Designing an antibody against a bacterial DNA polymerase subunit beta

The surface this antibody covered on its target, a bacterial protein annotated as DNA polymerase subunit beta, had two kinds of chemistry. One part was a loop rich in charged and polar side chains. Beside it lay a hydrophobic patch formed largely by helices and strands.

Target sequence: MEQIQEFCQRWQVTEFALFGSVLRDDFRTDSDIDILITFSPTAKRGLTETLQMRDELQAIFNRPVDLIVKAAIERSENWLRRKNILESAQVIYAA

Starting antibody Fv, heavy and light variable domains: VH: QVQLVQSGAEVKKPGASVKVSCKASGYTSGLNIIHWVRQAPGQGLEWMGYIMDIIGLAKYNEKFKGKATMTSDTSASTAYMELSSLRSDDTAVYYCARDSNSHDGMEYWGQGTTVTVSS VL: DIVMTQSPSTLSASVGDRVTITCKASQSISKYLAWYQQKPGKAPKLLISDATSLQSGVPSRFSGSGSGTEFTLTISSLQPDDFATYFCQQDEKAPYTFGQGTKLEIK

All structures and binding effects described here came from computation, with none measured in an experiment. Numbering runs sequentially along each chain. Antibody residues are marked heavy or light, and unmarked residues belong to the target.

1. The first round tried light Y32R, and predicted affinity stayed about level. The tyrosine had rested against target R28 and hydrogen-bonded to it. Arginine kept the packing but replaced the bond with a meeting of two positive charges, apparently at little cost. The starting design stayed in place.

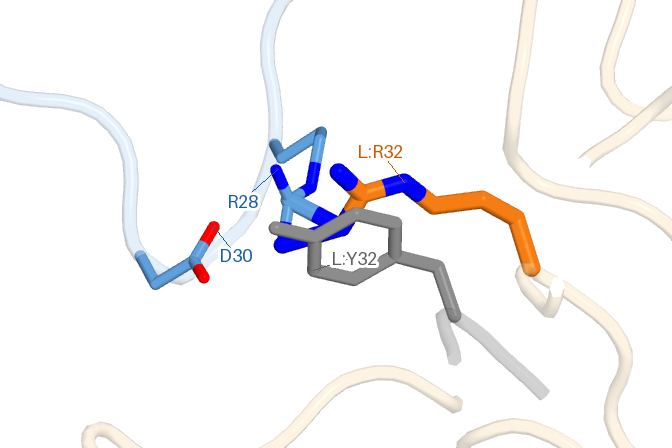
Light Y32R beside target R28 and D30, with the old side chain in gray, the new one in orange and target residues in blue. Dashes in these pictures mark polar contacts in a single prediction; the text follows the consensus of the predictions, so the two can differ.

2. Heavy G30N, Y50R, I54M and N101Y came together, and their predicted effect was negative. Heavy N30 gained a hydrogen bond to the I60 backbone, heavy M54 kept the backbone bond to M1 while leaning on I60, and heavy Y101 met N62. Heavy R50, like the tyrosine before it, only grazed the target. The added contacts did not explain the decline, and the set was dropped.

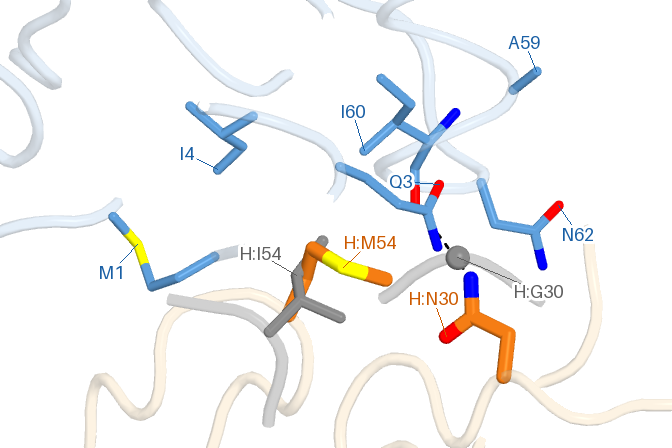
Heavy I54M and G30N with target M1, I4, I60 and N62.

3. With heavy D99Q, predicted affinity rose. The aspartate had simply lain against target T29, whereas glutamine hydrogen-bonded to it. Heavy S100 also gained a backbone hydrogen bond to T29, and heavy D104 settled against R28 in a salt bridge. A longer, neutral amide probably suited the threonine better and helped seat the surrounding CDR-H3 loop. This became the best design so far.

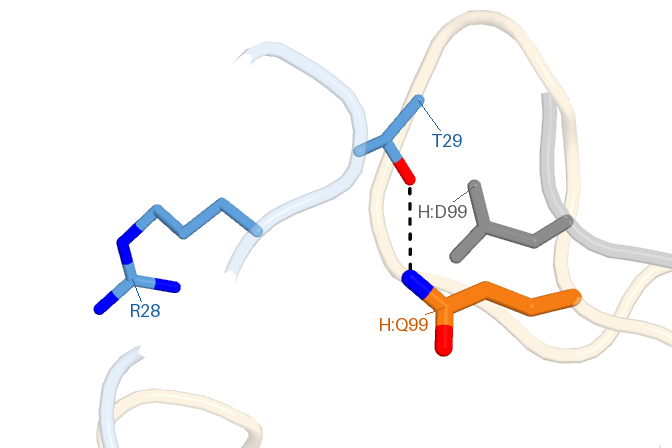
Heavy D99Q next to target R28 and T29.

4. Combining heavy Y50N, I55N, S100R and S102M made predicted affinity fall sharply. The variant could not be placed reliably on the target, so its contacts were unknown. Heavy I55 had nestled among L18, F61 and I92, a plausibly poor home for a polar asparagine, but any of the four mutations could have contributed. None was kept.

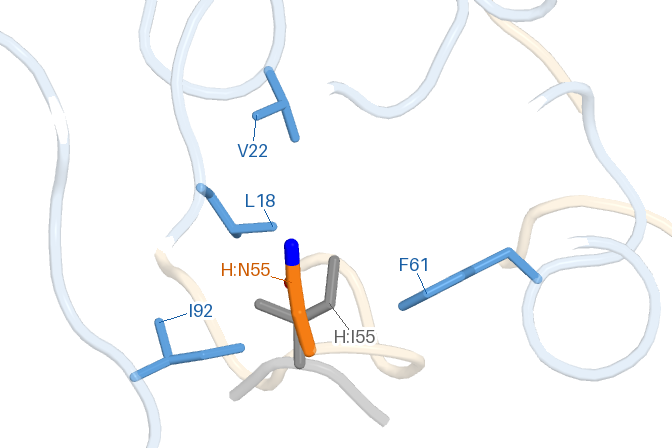
Heavy I55N, laid onto the earlier design's pose, near target L18, V22, F61 and I92.

5. Heavy L57G with heavy S100D had a strongly negative predicted effect. Heavy L57 had brushed L18, V22, L23 and Q90, and heavy S100 had bonded to T29 through its backbone. No dependable binding arrangement emerged for the variant, which was discarded. A floppier CDR-H2 or an unwelcome charge in CDR-H3 may have been responsible.

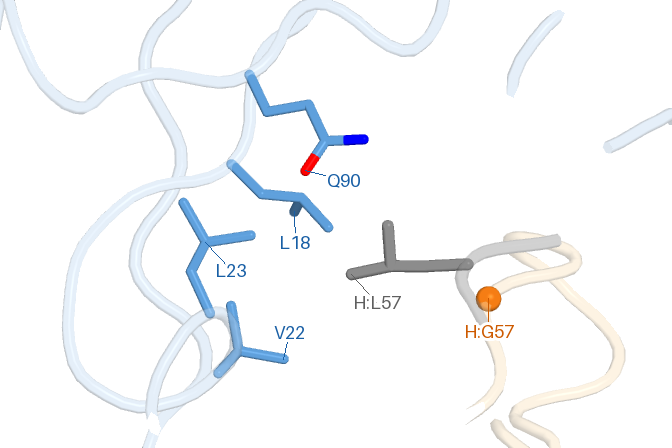
Heavy L57G near target L18, V22, L23 and Q90.

6. This round paired heavy Q99N with heavy H103Y, and predicted affinity fell steeply. Both positions kept their hydrogen bonds to T29, and the tyrosine spread across target T29, D30, N62 and R63. However, heavy L31 and heavy I33 came away from F27, and heavy L31 lost its backbone bond to F61. The pair may have shifted the antibody at the expense of CDR-H1, and it was not retained.

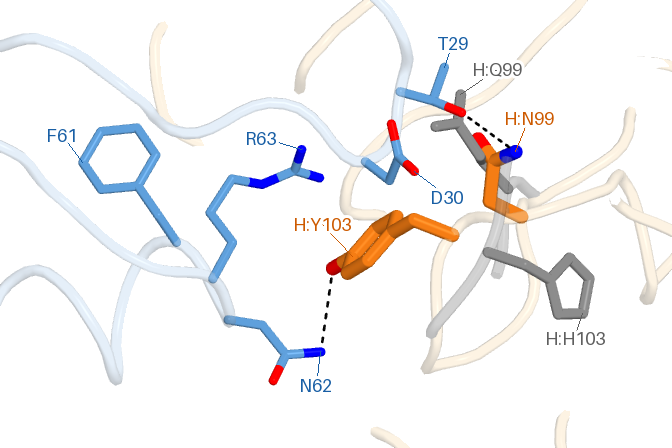
Heavy H103Y and Q99N, with the old binder laid onto the new pose, near target T29, D30, N62 and R63.

7. For light A94L alone, the predicted effect was strongly negative. Alanine had sat against target D25 with a hydrogen bond between their backbones. Leucine still touched D25, but that bond disappeared, as did the salt bridge from heavy K59 and some heavy-chain packing against F27. The larger side chain probably prevented a close approach, and alanine stayed.

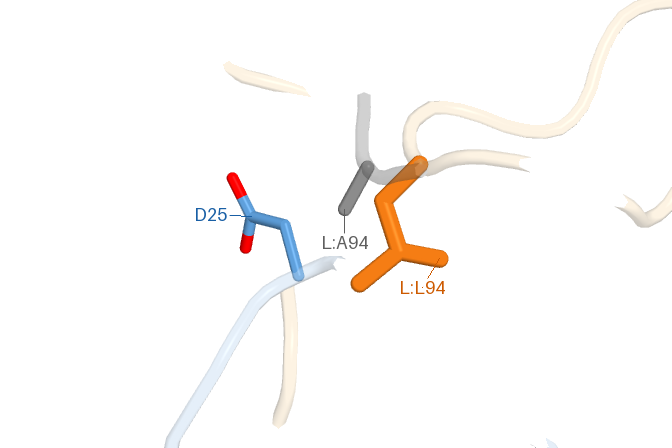
Light A94L beside target D25.

8. Heavy S102V brought a large fall in predicted affinity and was set aside. Serine had only skimmed T29, and valine made no lasting target contact, so the contacts did not account for a loss this big. One possibility is that the branched side chain altered the shape of CDR-H3.

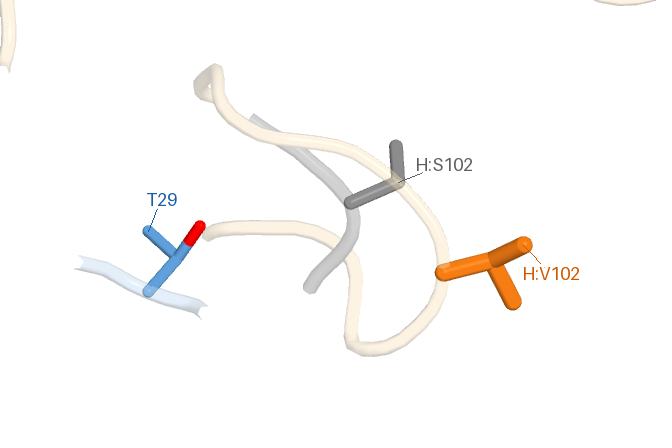
Heavy S102V near target T29.

9. Together, heavy N101D and light E92D had a positive predicted effect. Heavy 101 remained in glancing contact with T29, and light D92 preserved the salt bridge and backbone hydrogen bond to R28. Light Y96 lost a bond to the D25 backbone. Nothing here explained the gain or singled out either mutation, and both entered the best design so far.

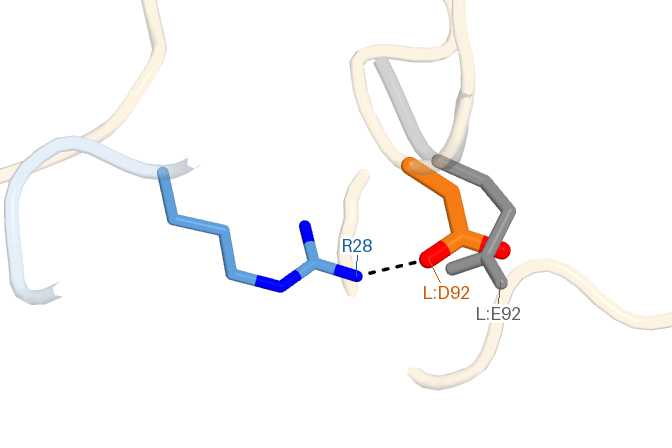
Light E92D beside target R28.

10. Predicted affinity fell when heavy H103D and light S30D were introduced. Heavy 103 kept its backbone bond to T29, while light 30 made no stable target contact in either form. The contacts offered no explanation, although extra negative charge may have been unfavorable facing a loop with several aspartates. Neither mutation went forward.

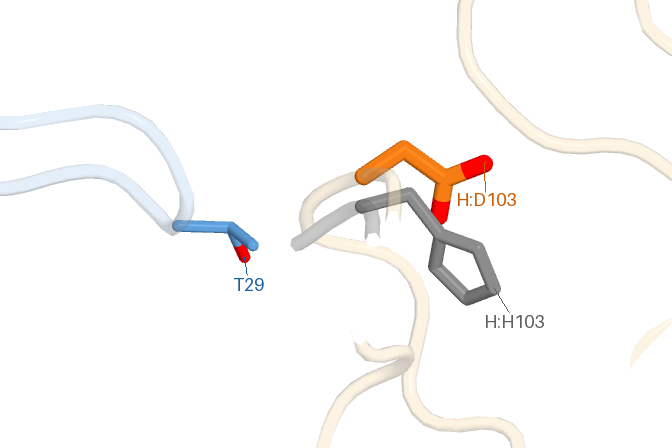
Heavy H103D next to target T29.

11. Next came heavy L31S and light Y32N, with a large negative predicted effect. The leucine had touched F27, F61 and R63. Serine retained only F61, and its backbone bond moved from F61 to I60. CDR-H2 also lost packing against I4, L18 and V22, despite gains elsewhere. Since light N32 still lay against R28 and added a hydrogen bond, losing the leucine seemed the likelier cause, though it was not tested alone. The pair was rejected.

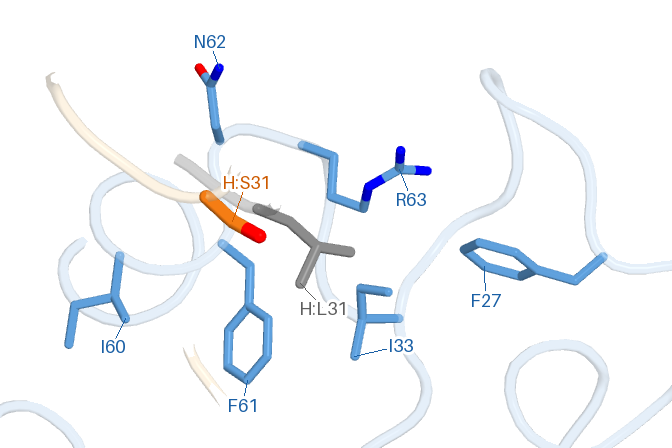
Heavy L31S among target F27, I60, F61 and R63.

12. Heavy Q99E sent predicted affinity far down. Glutamate still hydrogen-bonded to T29, but heavy S100 lost its own bond there, heavy D104 stopped packing against R28, and heavy M52 left F27. Because glutamate and glutamine are nearly the same shape, the negative charge was the probable problem. Glutamine remained.

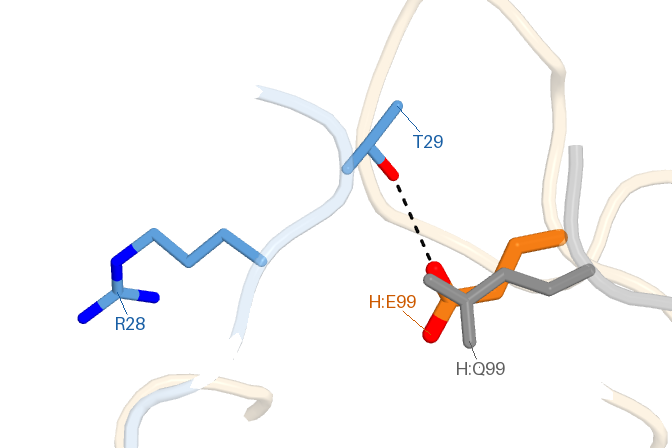
Heavy Q99E beside target R28 and T29.

13. Heavy S29K, N32Q and G105A were combined with light D92E, and predicted affinity rose. Light 92 returned to its original glutamate with the same bonds to R28. Heavy 29 still only grazed N62, and heavy 32 and 105 had no persistent target contact. Elsewhere, heavy L57 settled onto Q90 and heavy K59 onto D25, suggesting an indirect improvement in fit that could not be assigned to one mutation. All four joined the best design so far.

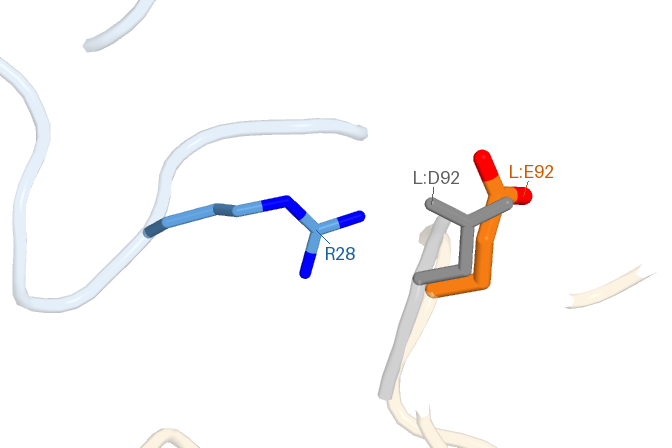
Light D92E next to target R28.

14. Heavy Q99E was tried on this updated design, and the predicted effect was negative. Once more the glutamate held its bond to T29 while heavy S100 lost its own. The R28 salt bridge also passed from light E92 to light D91. The repeat supported a preference for a neutral side chain, and glutamine was kept.

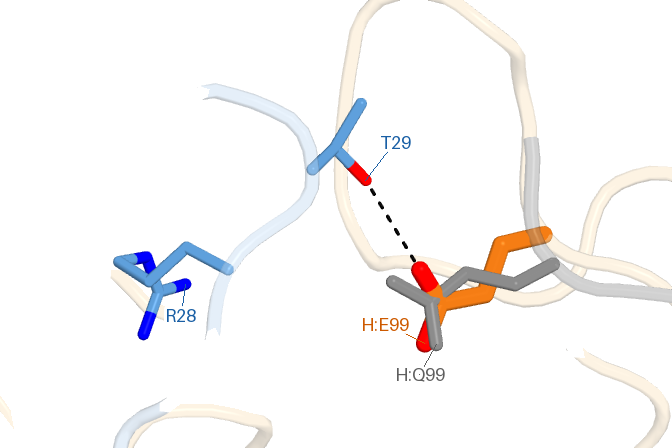
Heavy Q99E with target R28 and T29.

15. Light Y32F left predicted affinity essentially unchanged and was not adopted. Phenylalanine lay against R28 as tyrosine had, suggesting that the hydroxyl contributed little. The salt bridge between light E92 and R28 disappeared without an evident penalty.

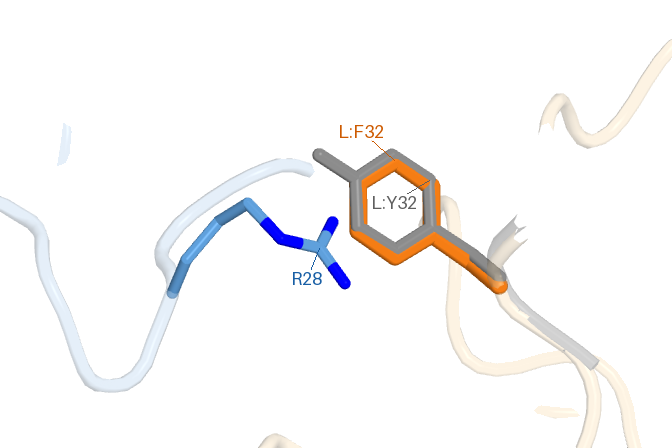
Light Y32F beside target R28.

16. With heavy K59Q and light D91W, predicted affinity fell. The lysine had packed against D25, formed a salt bridge with it and bonded to the L23 backbone. Glutamine offered only a hydrogen bond to the R24 backbone, while light W91 preserved the backbone bond to R28. The lost charge pair was a plausible cause, though the bulky tryptophan could also have mattered. Both were left out.

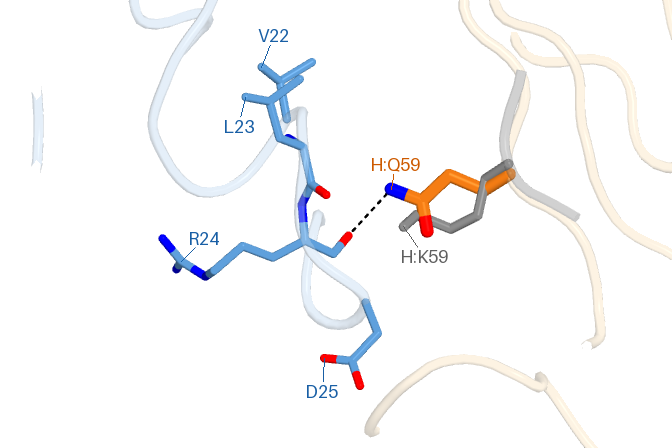
Heavy K59Q near target V22, L23, R24 and D25.

17. The predicted effect of heavy M52I was roughly neutral. Methionine had reached both V22 and F27, and isoleucine reached only F27. Among other shifts, heavy L57 moved from Q90 to V22 and heavy I55 picked up I92, so neighboring hydrophobic residues appeared to compensate. The best design so far kept its methionine.

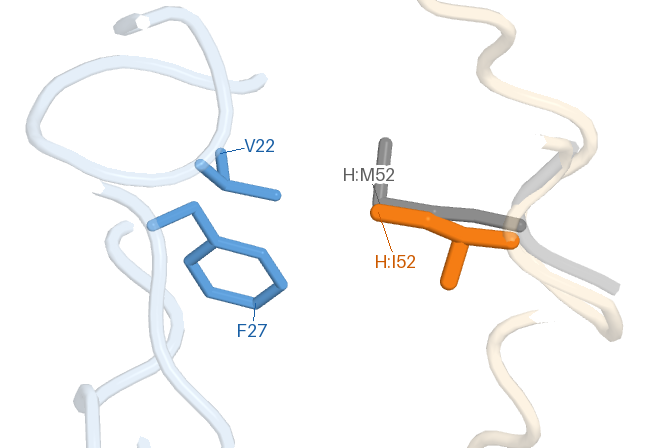
Heavy M52I beside target V22 and F27.

The best design overall came from round 13 and differed from the start by heavy S29K, N32Q, D99Q, N101D and G105A. Its predicted affinity was far higher than the starting design's, and its interface was modelled with confidence.

Final sequence: VH: QVQLVQSGAEVKKPGASVKVSCKASGYTKGLQIIHWVRQAPGQGLEWMGYIMDIIGLAKYNEKFKGKATMTSDTSASTAYMELSSLRSDDTAVYYCARQSDSHDAMEYWGQGTTVTVSS VL: DIVMTQSPSTLSASVGDRVTITCKASQSISKYLAWYQQKPGKAPKLLISDATSLQSGVPSRFSGSGSGTEFTLTISSLQPDDFATYFCQQDEKAPYTFGQGTKLEIK

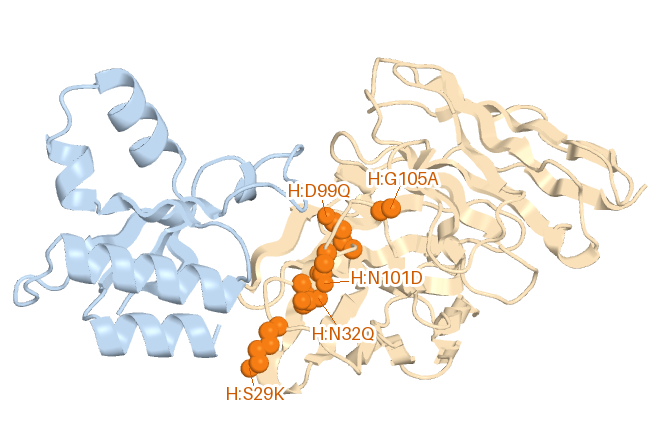
The final complex, with the target in pale blue, the antibody in pale orange and side chains that differ from the start as orange spheres.

On the target's hydrophobic patch, the predictions favored nonpolar side chains: heavy L31, I33 and M52 around F27, and heavy I54 and I55 across I4, L18, I60 and F61. Isoleucine served about equally well at heavy 52. Variants that included a polar residue at heavy 31 or 55, or glycine at heavy 57, fared much worse, though each carried other mutations.

Along the polar loop, the predictions favored a neutral glutamine at heavy 99 facing T29, supported by backbone bonds from heavy S100 and H103. R28 was met by acidic heavy D104 and light E92, while light 32 tolerated tyrosine, phenylalanine or arginine. D25 was best served by a small alanine at light 94 and, probably, a positive lysine at heavy 59. The clearest things to avoid, each predicted from a single mutation, were an acid at heavy 99, leucine's bulk at light 94 and valine at heavy 102.